Substitutions in a minibinder against a bacterial copper-binding protein

The starting design is a helical minibinder of 72 residues that lies across several strands and neighbouring loops of its target, a copper-binding protein from Bacteria candidate phyla. All structures and binding effects described here are computed, and none is measured.

Target sequence: MRRPAALLLLVLTAGPLSAHAQPPRWRGTGVVVALLPAPSSLHATRPVVVLDHEPIAGLMDERMSMPFIAASADLFRGIAVGDRVVFALAETPDALLVVSLERRSP

Starting design: MSEEEKKEKILRRFAKNVARQLFGGAEAEELEEKQEEIYEVAKEFPLKIKQEELFKIIELLREKGILPPPPQ

A model of the two together, with the target as the first chain:
Amino acid sequence: MRRPAALLLLVLTAGPLSAHAQPPRWRGTGVVVALLPAPSSLHATRPVVVLDHEPIAGLMDERMSMPFIAASADLFRGIAVGDRVVFALAETPDALLVVSLERRSP
Amino acid sequence: MSEEEKKEKILRRFAKNVARQLFGGAEAEELEEKQEEIYEVAKEFPLKIKQEELFKIIELLREKGILPPPPQ
Repeated sequence: MRRPAALLLLVLTAGPLSAHAQPPRWRGTGVVVALLPAPSSLHATRPVVVLDHEPIAGLMDERMSMPFIAASADLFRGIAVGDRVVFALAETPDALLVVSLERRSP
Repeated sequence: MSEEEKKEKILRRFAKNVARQLFGGAEAEELEEKQEEIYEVAKEFPLKIKQEELFKIIELLREKGILPPPPQ
């Protein structure tokens, strides 16, 4: 069974690794420039957030506007263009994903 | 390191990151080709790439055929 096999895989990989989800590799702050659910001019199938980000330690040591694929369009809930945000990036084989995106309180 | 060398290093990193976001899923050779193409466009811009510069770069990438046109 596919779903029990996935749960079994988590158990078989030794509990400490399964219990420690890989943390995001980078964290940053910035201002939302664009929120682009798929499809958009930047990506046909993946949601994209464009961030005017402060320097990101270990990734980019300058303030830049950059497109980031978001892990899910659900992350855009409650977020508007112009919002100041805190975000986290995870590395995958084919993208740097924004895996969290939270508005800083006004 | 000279100011020009510093700018080149930063803009090559910018180009690498932008290529991963715009052409994710491509083979490694294609990604290297895309990041070089993005760098060649970006190097004509100031070091600080803000919103206006980013979207101008994207427009140039479309004009040159590097990035496909928006879906319509």

In the binder's first helix, I10, R13, F14 and N17 cover a patch built around target M60, M64 and M66, while R20 and Q21 make polar contacts nearby. Binder I49, in a loop, pairs its backbone with target S65. The third helix meets target V33, L42 and S65 to P67, and the tail reaches target S40 and S41. Each step modifies the parent sequence, meaning the best design up to that point, and is compared with it.

Step 1. Computationally, the binder carrying I to V at position 49 binds unfavorably compared with the parent sequence. The isoleucine rests against target M64 and shares a backbone hydrogen bond with target S65. Valine is one carbon shorter and may cover the methionine less well, but the variant has no reliable modelled placement in which to check this. I49 stays.

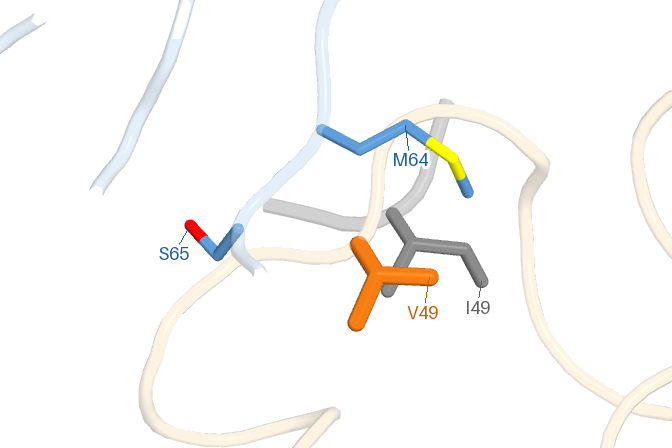
I to V at position 49, with the old side chain gray, the new one orange, and target M64 and S65 blue. Each close-up shows one of several predicted models, with close polar atoms joined by dashes; the discussion ignores those that don't recur across predictions.

Step 2. After K to P at position 48, predicted binding improves. This loop residue trades a glancing contact with target E62 for one with target R63, and binder R13 gains contact with target L59. Proline restricts the backbone, so it may steady the loop beside binder I49. P48 is carried forward.

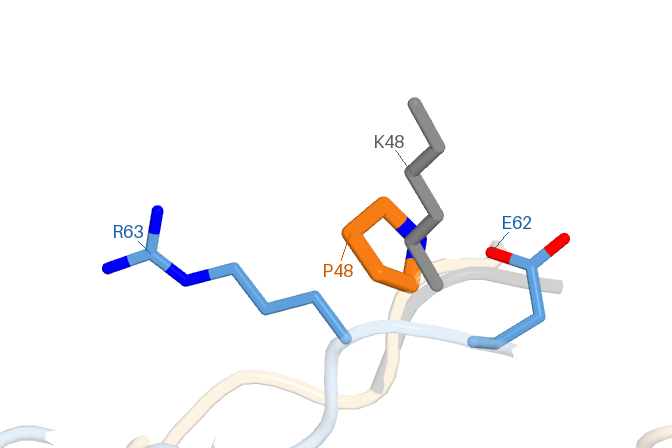
K to P at position 48, with target E62 and R63.

Step 3. The computed verdict on G to R at position 24, together with K to Q at position 50, is greatly reduced binding. Both original residues sit in loops, G24 just reaching target D94 and K50 just reaching target S65. The variant cannot be placed with confidence. Its loop may need glycine's conformational freedom, but the two effects cannot be separated, and neither substitution is kept.

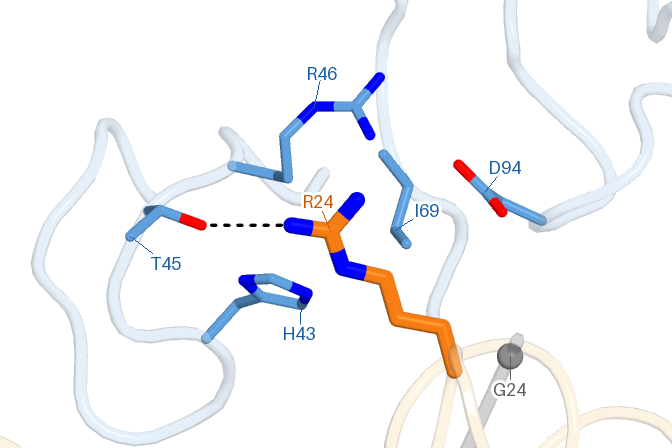
G to R at position 24, with target H43, T45, R46, I69 and D94.

Step 4. Q to Y at position 51 is expected to leave the binder holding the target about as tightly. In the third helix, tyrosine preserves the contact with target V33 and the backbone hydrogen bond to target S65. It also reaches target V50, while binder R20 loses contact with target A95. The site seems to accept a ring without rewarding it, and Q51 stays.

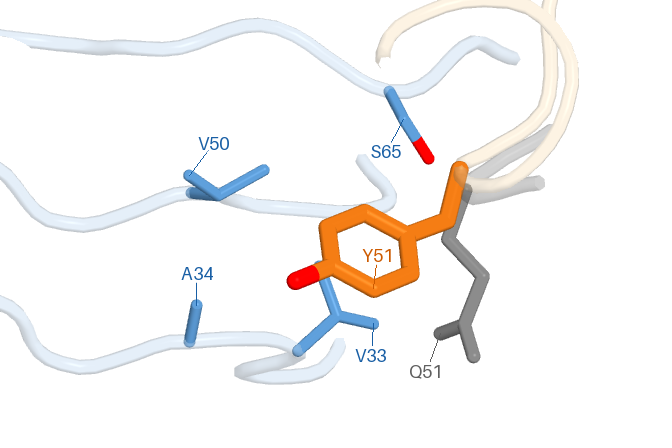
Q to Y at position 51, with target V33, A34, V50 and S65.

Step 5. Computationally, the binder with I to R at position 49 compares very unfavorably with the parent sequence. Arginine gives up the nonpolar contact with target M64 and hydrogen bonds to the backbone of target R63. Binder Q51 loses its bond to target S65 as binder P48 gains one. A new salt bridge from binder K6 to target E62 and contact between binder F55 and target L42 do not compensate. With step 1, this suggests that isoleucine's fit against M64 matters, and I49 remains.

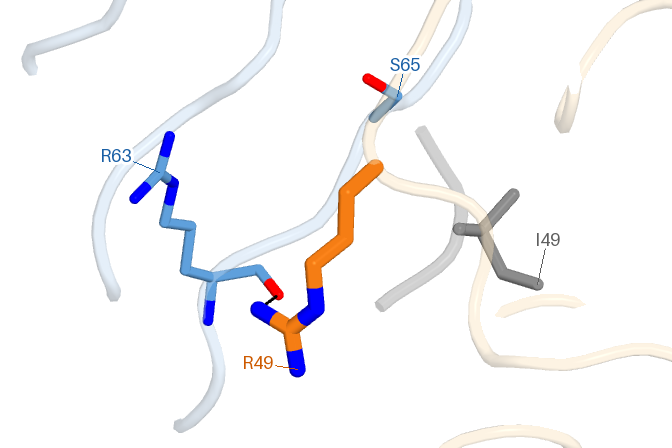
I to R at position 49, with the old binder overlaid on the new pose beside target R63 and S65.

Step 6. After R to Q at position 20 and R to K at position 62, predicted binding is reduced. Binder R20 forms a salt bridge with target E91 and a hydrogen bond to the target T92 backbone. Neutral glutamine makes neither, lying against target D94 and A95. In the third helix, lysine loses arginine's bond to the target S41 backbone. Either loss could account for the decline, and both arginines stay.

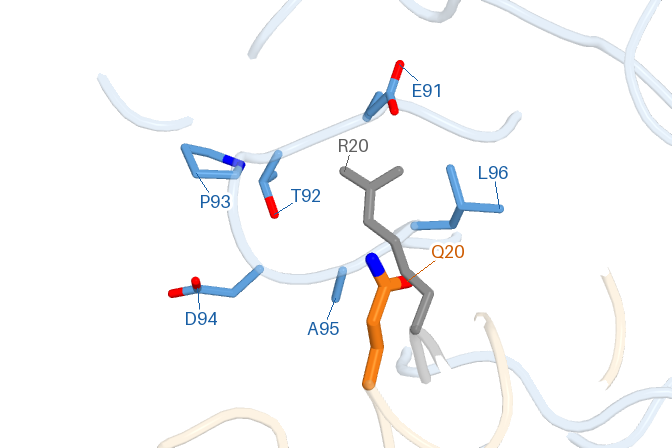
R to Q at position 20, with target E91 through L96.

Step 7. The modelled verdict on V to L at position 18 is greatly improved binding. From the first helix, valine contacts target M66, whereas leucine spans both M66 and P67. Binder Q21 also settles against target P67. The longer side chain probably fills this nonpolar space better, even though binder K50 now lies near the like charge of target R63. L18 joins the parent sequence.

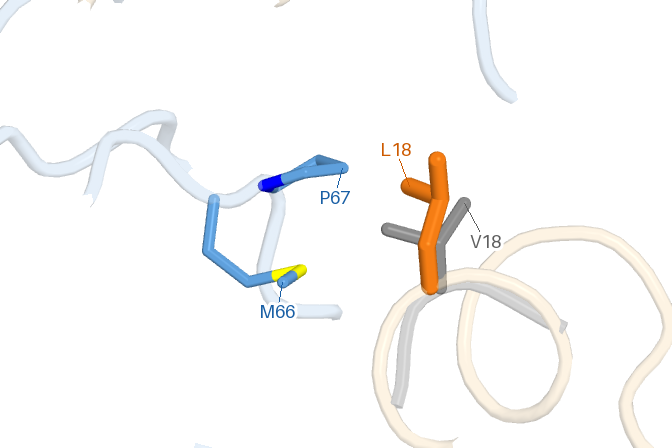
V to L at position 18, with target M66 and P67.

Step 8. G to Y at position 25 is predicted to leave the binder attached far less tightly. Tyrosine lies against target P93 and D94, which the loop glycine only skims, but binder R20 loses its bond to target T92 and its contact with target A95. Binder R13 gains a bond to the target L59 backbone. The ring may disturb R20 or strain the loop, and G25 is retained.

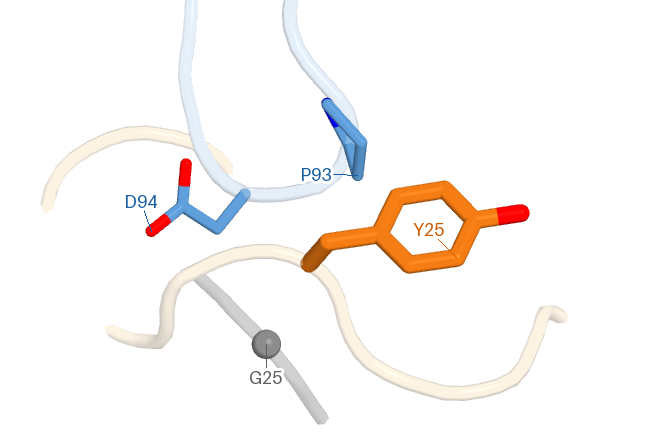
G to Y at position 25, with target P93 and D94.

Step 9. Computationally, the binder carrying P to I at position 48 binds much less favorably than the parent sequence. Both residues only graze target R63, so their direct contacts do not explain the result. Elsewhere, binder F55 leaves target V50 and binder Q21 gains a bond to the target I69 backbone. The outcome fits a role for proline in shaping the loop, and P48 stays.

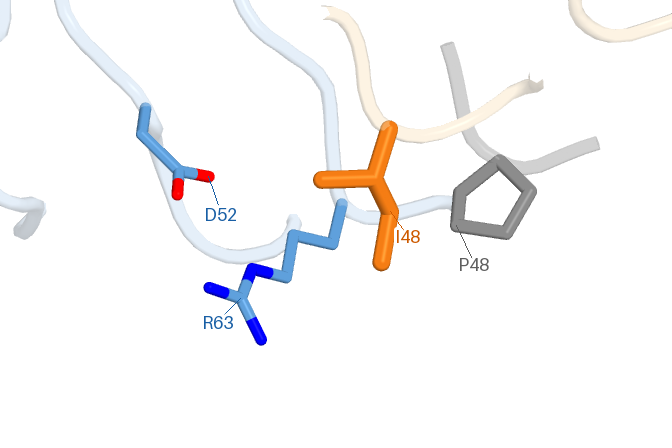
P to I at position 48, with target D52 and R63.

Step 10. After Q to M at position 21, predicted binding falls sharply. The glutamine hydrogen bonds to the backbones of target P67 and L96 and lies against target F68. Methionine touches target L42, P67 and I69 but cannot replace those bonds, and binder L18 and L54 both lose contact with target M66. The target backbone here appears to need a polar partner. Q21 is kept.

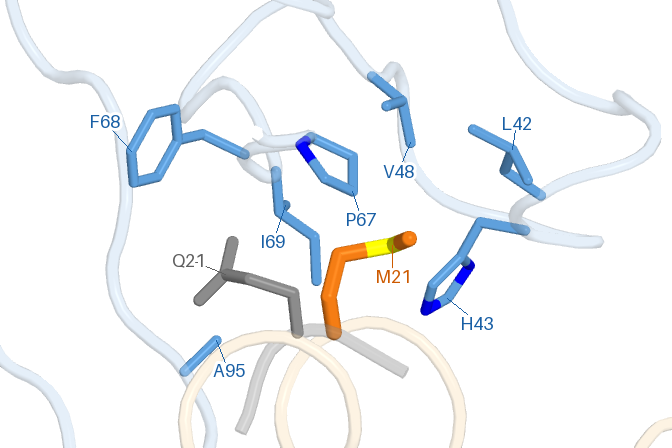
Q to M at position 21, with target residues including L42, P67, F68 and I69.

Step 11. The computed verdict on F to S at position 14 is much weaker binding. The phenylalanine ring sits against target M64 and M66, whose flexible, sulfur-containing side chains suit aromatic partners. Small, polar serine scarcely reaches them, probably leaving the patch poorly covered. Contacts from binder Q21 to target L96 and binder F55 to target V50 also suffer. F14 remains.

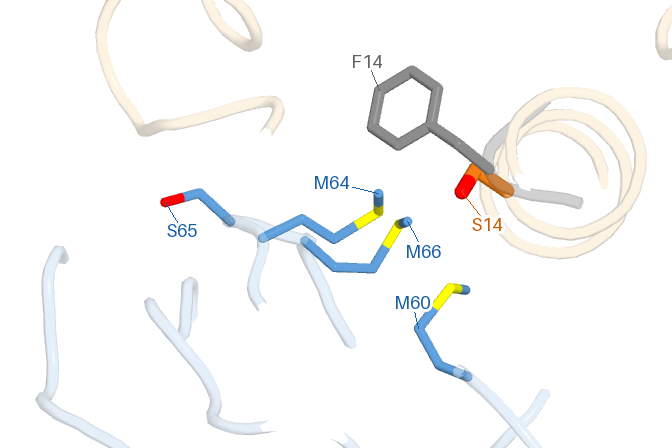
F to S at position 14, with target M60, M64, S65 and M66.

Step 12. L to F at position 18 is expected to loosen binding greatly. Phenylalanine meets target M66 and P67 as leucine does, but the side chain of binder Q21 no longer rests against P67. The rigid ring may be too bulky to share this space with its neighbour. L18 stays.

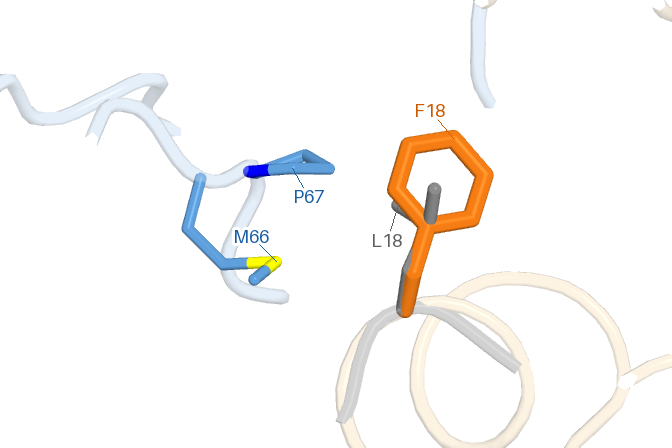
L to F at position 18, with target M66 and P67.

Step 13. Computationally, the binder with L to S at position 18 binds far less favorably than the parent sequence. Serine loses target P67 and keeps only a marginal contact with target M66, while binder F55 loses target V50. With valine and phenylalanine also behind leucine, the site appears to favor a nonpolar residue of a particular size. The parent sequence is unchanged.

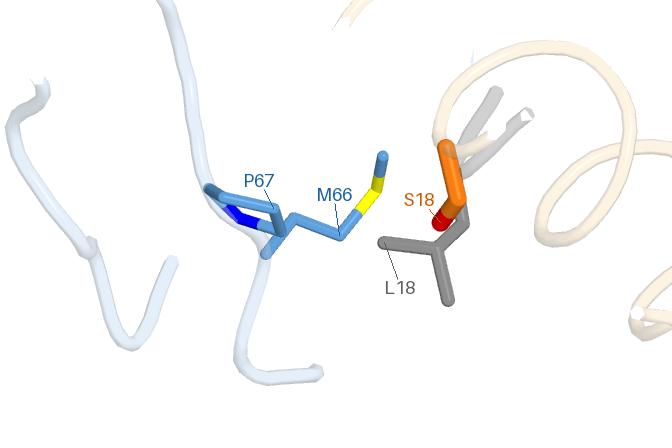
L to S at position 18, with target M66 and P67.

Step 14. After L to I at position 47 and Q to A at position 51, predicted binding improves. Loop residue 47 only brushes target M64 in either form. Alanine keeps the contact with target V33 and the bond to target S65, which uses the binder's backbone and so needs no polar side chain. Binder P48 and P71 gain contact with target R63 and S41, respectively, and binder K50 is no longer close to R63. Less charge repulsion may contribute, but neither substitution can be credited alone. Both are carried forward.

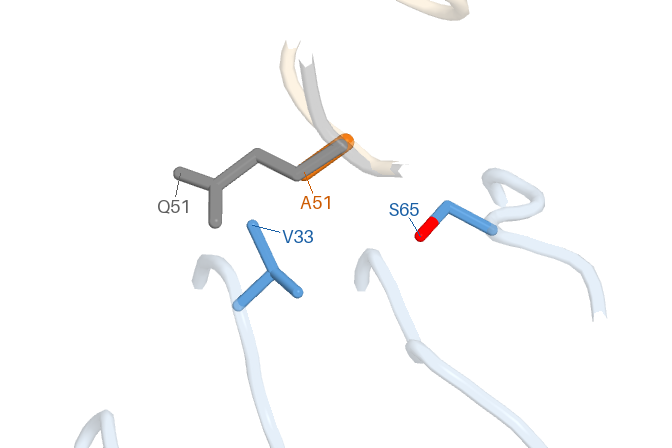
Q to A at position 51, with target V33 and S65.

Step 15. The modelled verdict on L to F at position 18, now in the updated parent sequence, is reduced binding. The ring again contacts target M66 and P67, while binder Q21 exchanges its hydrogen bond to the target P67 backbone for one to target I69. As in step 12, the added bulk seems to unsettle Q21. L18 is retained.

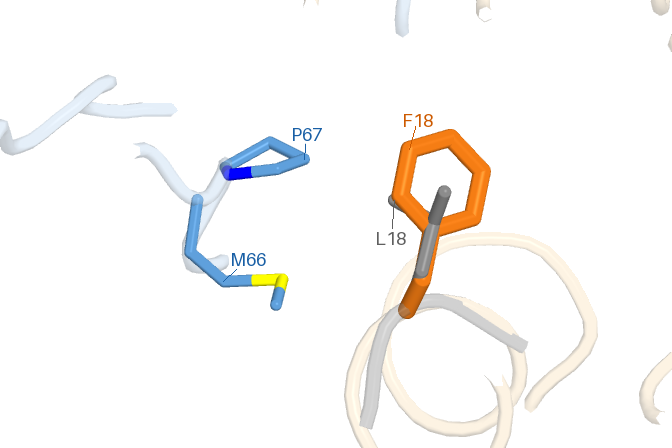
L to F at position 18 in the updated parent sequence, with target M66 and P67.

Step 16. I to L at position 10, together with L to I at position 18, is predicted to weaken binding. In the first helix, L10 keeps target E62 and adds target D61, and I18 still meets target M66 and P67. The contacts do not explain the decline. Isoleucine branches near the backbone, as valine does, and may fit position 18 less well, but that effect is not isolated. Neither substitution is kept.

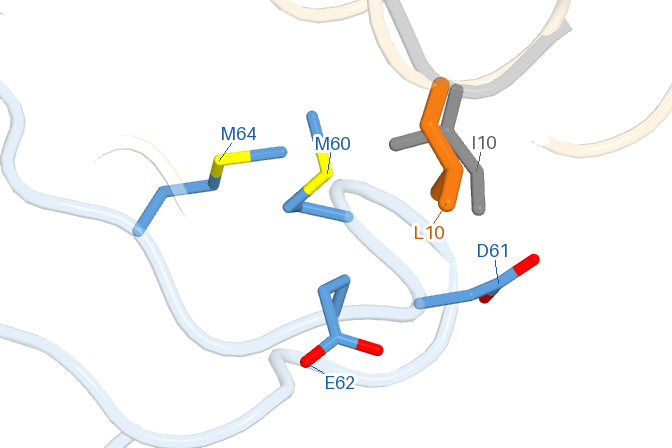
I to L at position 10, with target M60, D61, E62 and M64.

Step 17. Computationally, the binder carrying R to E at position 20 and P to V at position 70 binds unfavorably compared with the parent sequence. Glutamate loses the salt bridge to target E91 and the bonds to the target T92 and A95 backbones, and brings negative charge to an acidic region. Valine keeps the tail's contact with target S41. Binder N17 and P71 lose target L96 and S40, respectively, and binder Q21 shifts a bond from target P67 to I69. Charge reversal is a plausible cause, though not tested alone, and both substitutions are dropped.

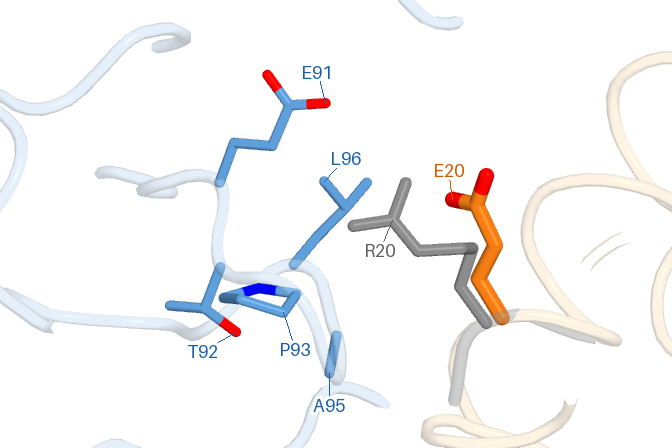
R to E at position 20, with target E91, T92, P93, A95 and L96.

The best design overall comes from step 14 and carries V to L at position 18, L to I at 47, K to P at 48 and Q to A at 51. It is predicted to bind far better than the starting design, and its interface is modelled with confidence.

Final design: MSEEEKKEKILRRFAKNLARQLFGGAEAEELEEKQEEIYEVAKEFPIPIKAEELFKIIELLREKGILPPPPQ

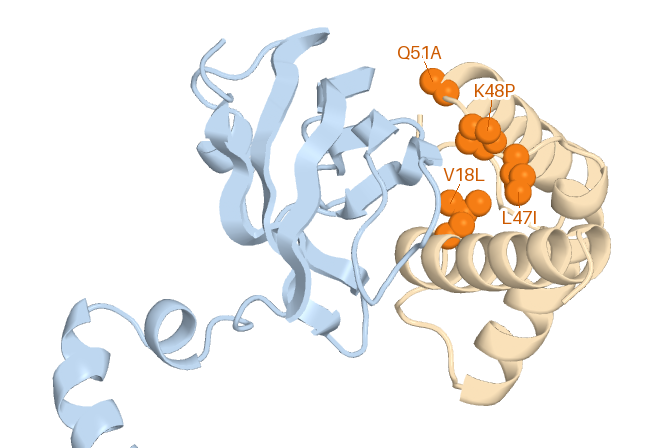
The final complex, with the target pale blue, the binder pale orange, and side chains that differ from the start as orange spheres.

The predictions favor a binder that covers target M64, M66 and P67 with closely fitted nonpolar side chains: an aromatic ring at position 14, leucine at 18 and isoleucine at 49. Beside these, they favor glutamine at 21 to hydrogen bond with the target backbone, and proline at 48, probably to support the loop that pairs with target S65. Arginine at 20 opposite target E91, arginine at 62, and isoleucine at 47 with alanine at 51 are also favored, although that evidence comes from paired substitutions.

The same predictions argue against serine at 14 or 18, a shorter or bulkier residue at 18, valine or arginine at 49, and methionine at 21. The binder's loop glycines are best kept, with clearer evidence at 25 than at 24. Touching more of the target is not enough in itself, as tyrosine at 25 and 51 shows: added bulk appears to help where it fits the nonpolar surface and preserves the neighbouring hydrogen bonds.